# Substitutions at the interface of a minibinder and a PqqD family protein

The target was a PqqD family protein from Nocardiopsis.

Target sequence: MSGSDPQLRRHHAVYTAADRDGAVLLHSTQNRLYGLNPSAAVLWERLSGGEDPDSVVSALSGLWGVNEERLRADVRGLTDTLVRLGLAVPEGGSR

Starting minibinder sequence: MKAEKLKKELKKKFGKPVEIEKISEKIEFLLIMDIEDFSEEKIKEVAKFLKKFIKQVNKELNN

Backbone model:
């Protein structure tokens, strides 16, 4: 079964400190701090670690008791935002 | 309301505004703060304060 969408990876200049209350990301070359609330922090850790977005949606919709379609939209929005802000990069970007 | 007061406190204390970018209407968001010219020690101080801010905003948006 072939994959469809590229997975993400943390940008190499980004450092994460996460706990139950959320996460703080330091982008060391942008000189910015980013704060993520608890739900966004969980998504960040799994997605930036390279997990397949569809798998993340399936697992967390069940675990959190959240509508799967709604969570899928949230994941899409988060991944778009992470790439736009330079916090994550699509995997497989080659020349 | 409380998030707005905390944004003003962060700006007053550190001289930098905090921006909030919502990912969804209620569940996911991120805060953005420019730390250019901050020492490593000051960055750690800001990070501690930012955690308090995340908690407050989370309560207001996701209750």
């Amino acid at each position: 079964m072939s994959g469809s969408d590229p997975q993400l990876r943390r940008h190499h200049a980004v450092y994460t400190a996460a706990d139950r209350d959320g996460a703080v990301l330091l982008h060391s070359t942008q000189n910015r701090l980013y704060g993520l609330n608890p739900s966004a922090a969980v998504l960040w850790e799994r997605l930036s670690g390279g997990e397949d977005p569809d798998s993340v949606v399936s697992a967390l919709s069940g675990l959190w008791g959240v509508n799967e379609e709604r969570l899928r939209a949230d994941v899409r929005g988060l991944t778009d935002t992470l790439v736009r802000l330079g916090l994550a990069v699509p995997e497989g970007g080659s020349r | 309301m409380k998030a707005e007061k905390l944004k003003k406190e962060l700006k007053k204390k550190f001289g930098k505004p905090v921006e909030i970018e919502k990912i969804s209407e209620k569940i996911e968001f991120l805060l953005i703060m420019d730390i250019e010219d901050f020492s490593e020690e000051k960055i750690k101080e800001v990070a501690k304060f930012l955690k308090k801010f995340i908690k407050q905003v989370n309560k207001e948006l996701n209750n």

All structures and binding outcomes described here were computed, with no measurement of affinity behind them.

## The paired strands and their surroundings

The first variant combined L31→Q and I35→E. Binder L31 had formed a backbone hydrogen bond with target G35, while binder I35 had paired with the backbone of target N31 and rested against N31, R32 and L33. The substitutions were predicted to destabilize the complex severely, and no reliable binding mode emerged. Losing hydrophobic side chains along the paired segment was a plausible cause, although neither change could be blamed individually.

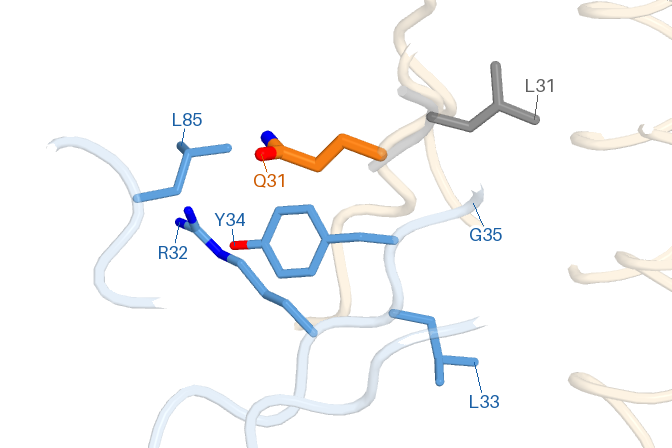
Binder L31→Q, with the old side chain in gray, the new one in orange, and target R32, L33, Y34, G35 and L85 in blue. These views use one predicted model apiece and draw its polar contacts as dashes; the discussion ignores those that don't recur across predictions.

D34→Y replaced an aspartate in the binder's second strand that only grazed target N31 and R32. Predicted binding was greatly diminished. The binder could not be placed with confidence, and the aspartate's sparse contacts did not explain so large a loss.

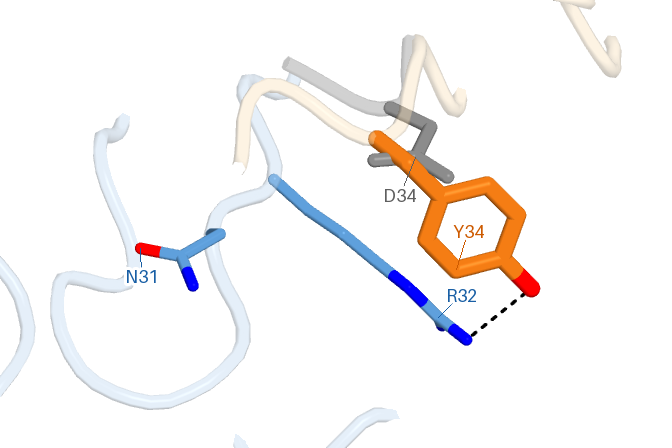
Binder D34→Y beside target N31 and R32.

E21→Y and E36→S were introduced together. Binder E21 had formed a salt bridge with target R84, whereas binder E36 had scarcely reached target N31. This variant was predicted to impair binding sharply, and its position on the target was uncertain. Removal of the salt bridge may have contributed, but was not tested separately.

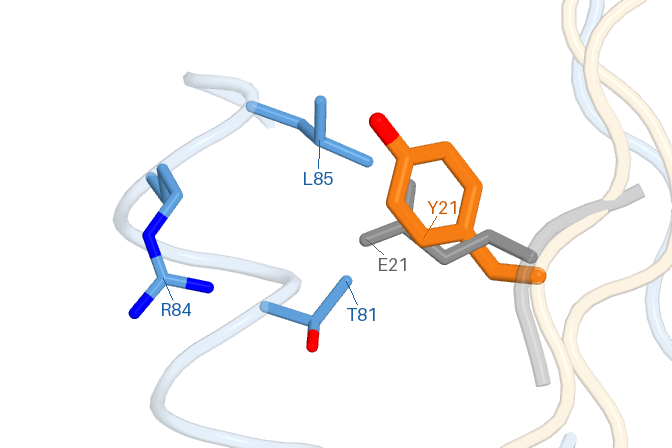
Binder E21→Y near target T81, R84 and L85.

M33→Q altered a binder residue whose backbone was hydrogen-bonded to that of target L33. Predicted binding was essentially unchanged, and the starting design was retained. The glutamine lost the backbone pairing but lay against target R32 and hydrogen-bonded to it. In the binder's loop, K26 replaced I27 as a partner of target N37, and S24 bonded to target D74. These gains and losses may have roughly cancelled.

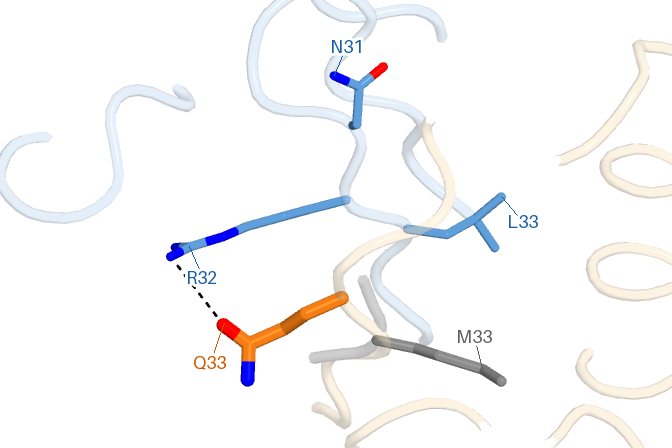
Binder M33→Q with target N31, R32 and L33.

The next variant joined F29→L to M33→F. Binder F29 had both paired with the backbone of target N37 and packed against it, while binder M33 had paired with target L33. The combination was predicted to destabilize the complex. Neither position kept its backbone pairing: the leucine instead contacted target L36, and the new phenylalanine target R32. This suggested a displaced strand, for which the new contacts did not compensate.

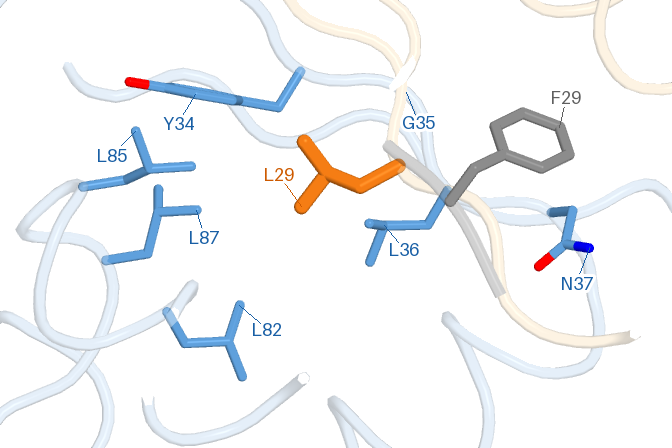
Binder F29→L among target Y34, G35, L36, N37 and L85.

## The binder loop and the adjoining strand

E28→L changed a binder loop residue that lay against target S39, A40 and L43 and close to the like charge of target D74. The substitution was predicted to boost binding, and this variant became the best design so far. Leucine kept those neighbours and also reached target L78. It probably relieved the repulsion from D74 while suiting the largely nonpolar surface between the target's helices.

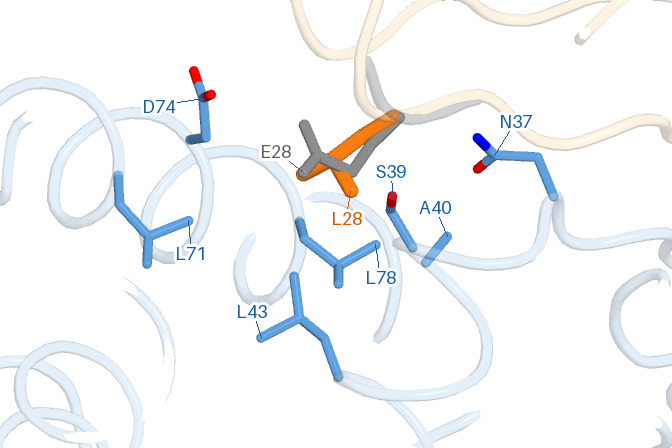
Binder E28→L with target S39, A40, L43, D74 and L78.

On that background, I35→K was paired with K51→S. Binder I35 had covered target N31, R32 and L33, and K51, in the binder's second helix, had touched target V24 and formed a salt bridge with target D19. The pair was predicted to diminish binding greatly. The new lysine preserved the backbone bond to target N31, but the serine had little contact with the target, and binder I43 parted from target L33. Either the missing salt bridge or a charge beside target L26 and L33 could have been costly.

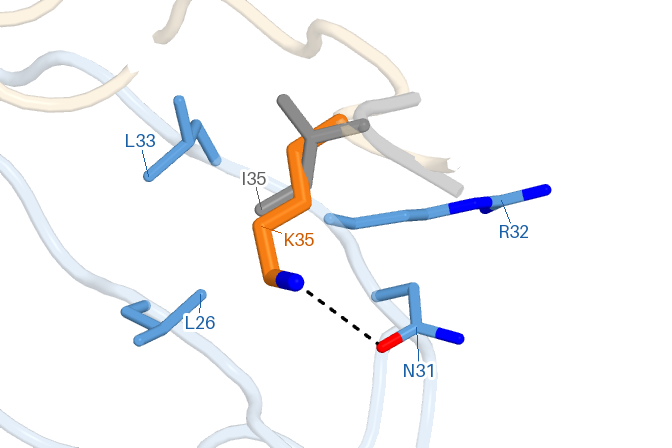
Binder I35→K beside target L26, N31, R32 and L33.

L30→F and L31→Q changed adjacent positions in the binder strand, the first packed against target L36 and L85 and the second paired with target G35. Together they were predicted to impair binding. The backbone bond to G35 passed to binder F30, while binder Q31 met target R32 and Y34, and binder L28 left target S39 and A40. The strand appeared to have slipped out of register, taking the loop with it.

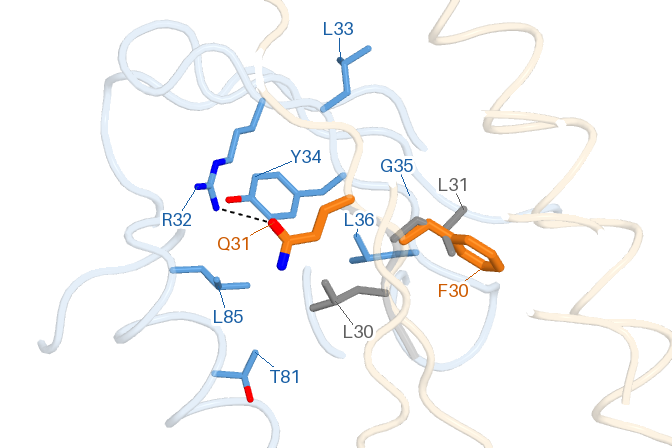
Binder L30→F and L31→Q with target R32, Y34, G35, L36 and L85.

L31→P and M33→I replaced the binder residues paired with target G35 and L33, respectively. The complex was predicted to be strongly destabilized. Both pairings nevertheless persisted, and binder L50 shifted from target L33 toward V24 and G35, so the contacts offered no clear explanation. Proline lacks an amide hydrogen and restricts the backbone, which may have strained the strand.

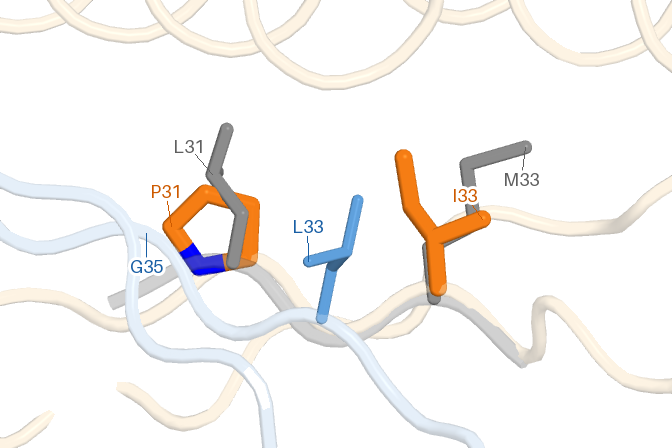
Binder L31→P and M33→I opposite target L33 and G35.

F29→L was then examined alone, at the binder position that packed against target N37 and bonded to its backbone. This single substitution was predicted to impair binding severely. Leucine only brushed target G35, L36 and N37, while binder I23 lost target T81 and binder L28 lost target S39. The aromatic ring probably helped to hold the backbone in a position suitable for pairing.

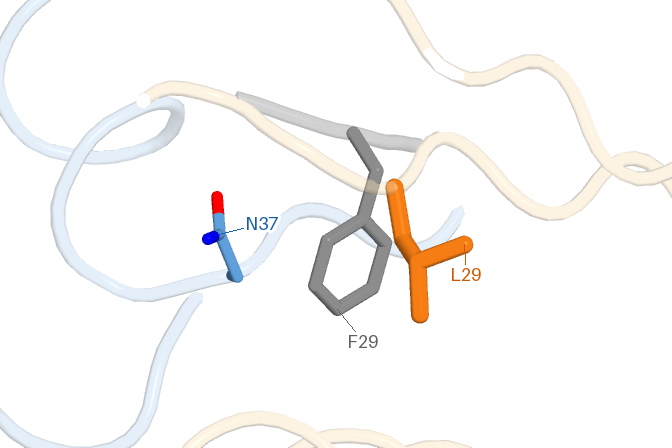
Binder F29→L next to target N37.

Another variant combined F29→L with L30→F, changing both the partner of target N37 and the leucine that lay on target L36 and L85. It was predicted to diminish binding relative to the best design so far, though less than F29→L alone had. Binder L29 retained a backbone hydrogen bond to target N37, and binder F30 spread across target L36, L78, T81, L82, L85 and L87. That broader packing may have partly offset the loss of the neighbouring ring.

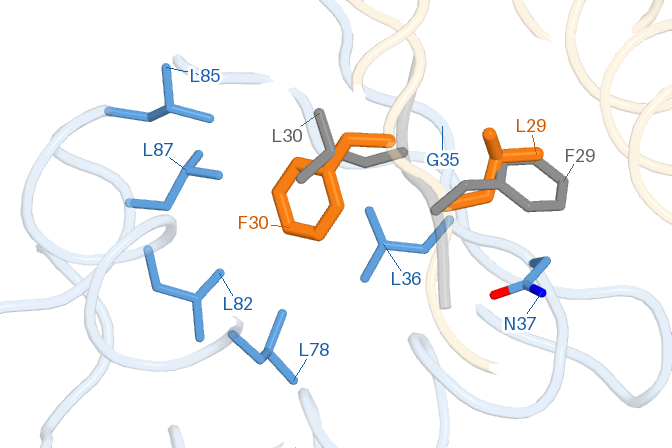
Binder F29→L and L30→F with target L36, N37, L78, L82, L85 and L87.

## The loop and the second helix

I27→H and N58→E altered binder residues that both hydrogen-bonded to target N37, I27 through a backbone bond from the loop and N58 from the second helix. The pair was predicted to stabilize the complex and was carried forward with L28. Both positions kept their bonds to N37, and the glutamate also packed against target P38. These modest differences did not reveal which substitution mattered, or why.

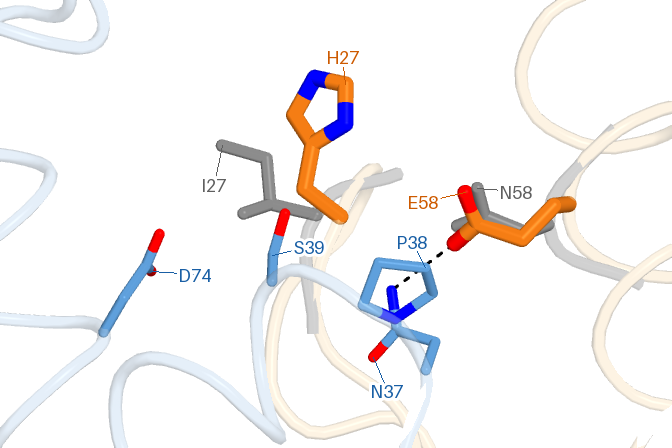
Binder I27→H and N58→E near target N37, P38, S39 and D74.

L28→V and E58→V followed. Binder L28 had contacted target S39, A40, L43 and D74, and binder E58 had engaged target N37 and P38. The valines were predicted to impair binding. Binder V28 touched target A40, D74 and L78 but no longer S39 or L43, and binder V58 lost the hydrogen bond and most of its packing. Valine was probably too short at one or both sites, and its side chain could not form hydrogen bonds.

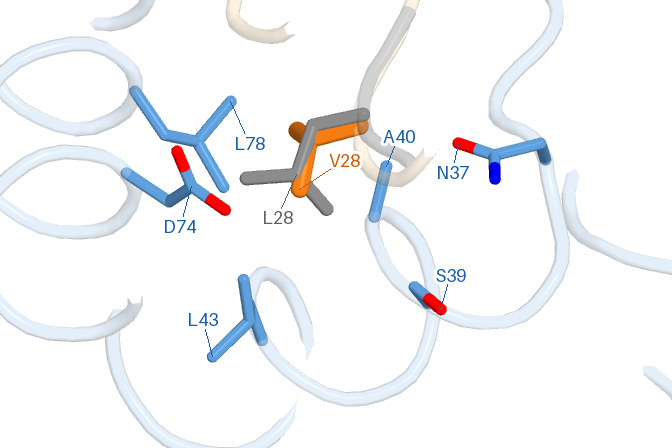
Binder L28→V among target S39, A40, L43, D74 and L78.

V46→A shortened a side chain of the binder's second helix that rested on target L33. The predicted stability of the complex stayed about the same, and the variant was not adopted. Alanine hardly reached L33 and binder I23 lost target T81, but binder D34 gained a salt bridge with target R32. The valine contact seemed either dispensable or readily compensated.

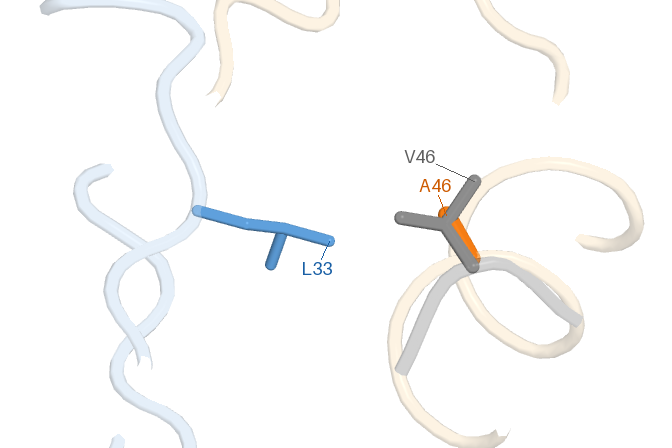
Binder V46→A beside target L33.

V46→A was next combined with F53→L. Whereas binder V46 touched target L33, binder F53 had no persistent contact with the target. Together the substitutions were predicted to improve binding, and both entered the best design so far. The alanine again only grazed L33, and the leucine made no lasting target contact. Because V46→A alone had been neutral, the gain pointed to F53→L, by itself or in concert with the alanine, perhaps through altered packing within the binder.

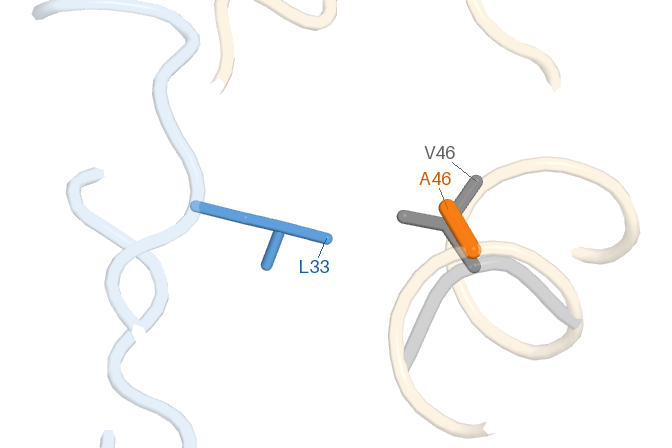
Binder V46→A, in the variant also carrying F53→L, with target L33.

## The second strand and its flanking loops

S24→H and L30→W enlarged a binder loop residue lying against target D74 and the strand residue lying against target L36 and L85. They were predicted to destabilize the complex markedly. The histidine hydrogen-bonded to target R70 and the tryptophan reached further, to target L78, T81 and L82, but binder I32 lost target L85. The bulky indole may have crowded this hydrophobic patch, although a cost from the histidine could not be excluded.

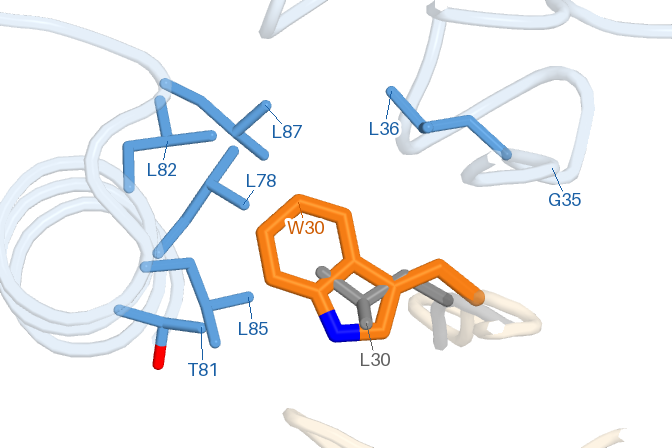
Binder L30→W with target L36, L78, T81, L82 and L85.

D34→H and E36→Y replaced acidic binder residues at the edge of the interface, both in faint contact with target N31 and the aspartate also with target R32. Predicted binding was diminished. The histidine packed against R32 and the tyrosine remained peripheral, while binder I23 and I43 lost target T81 and L33, respectively. Negative charge near target R32 may have been useful, a reading also consistent with D34→Y.

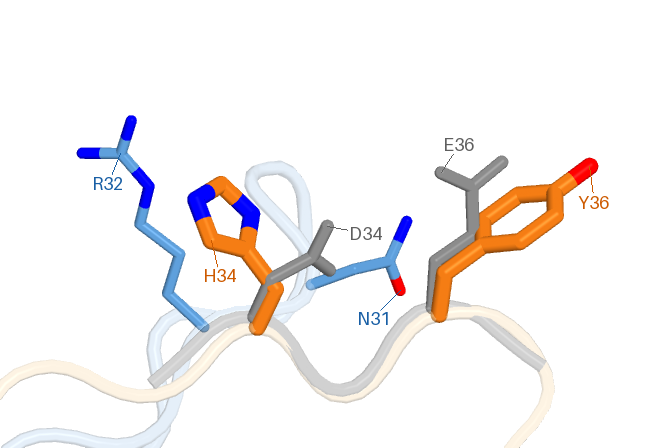
Binder D34→H and E36→Y near target N31 and R32.

F29→T and L31→Q placed polar side chains at the binder positions paired with target N37 and G35. This variant was predicted to impair binding greatly. Both pairings disappeared, the threonine met target L36, and the glutamine moved to target R32 and Y34, as it had alongside L30→F. Binder L28 again left target S39 and A40, suggesting a similar slip of the strand.

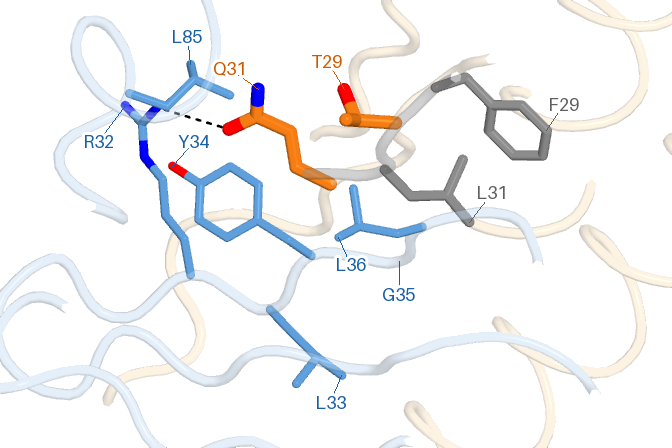
Binder F29→T and L31→Q, with the previous binder overlaid on the new pose, beside target R32, Y34, G35 and L36.

## The interface as a whole

The best design overall carried I27→H, E28→L, V46→A, F53→L and N58→E. Together these were predicted to stabilize the complex greatly relative to the starting design, and the interface was modelled with confidence.

Final minibinder sequence: MKAEKLKKELKKKFGKPVEIEKISEKHLFLLIMDIEDFSEEKIKEAAKFLKKLIKQVEKELNN

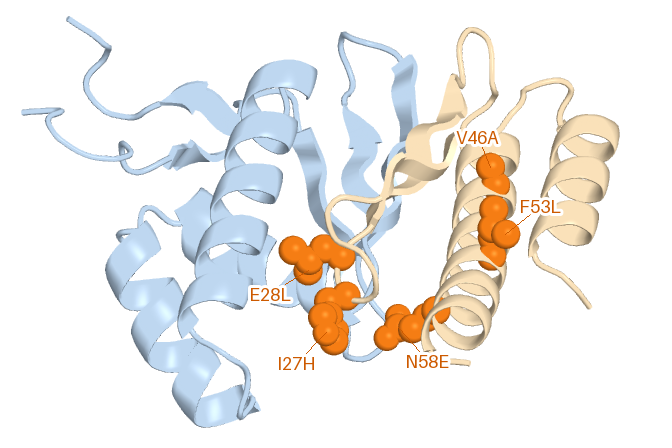
The final complex, with the target in pale blue, the binder in pale orange, and side chains that differ from the starting design as orange spheres.

The predictions favored a binder strand held in register along the target's own, with binder F29, L31, M33 and I35 pairing with target N37, G35, L33 and N31. Phenylalanine was preferred at binder position 29, and every variant that replaced hydrophobic L31 or I35 fared worse, though always with a second substitution. Position 33 tolerated glutamine. Against the target's helices, the favored binder side chains were aliphatic: I23, L30, I32 and especially L28 in place of an acid beside target D74.

Around this core, the favored design kept salt bridges from binder E21, K51 and K55 to target R84, D19 and D21. Binder H27 hydrogen-bonded to target N37 and R70, E58 rested on target P38, and the nonpolar face of the second helix covered target V24, L33 and G35, with smaller residues preferred jointly at binder positions 46 and 53. The predictions argued against leucine at binder position 29 and tyrosine at 34 and, less directly, against glutamine or proline at 31, a charge at 35 and large aromatic rings at 30. Additional side-chain contacts brought no predicted gain when they came at the expense of the strand pairing.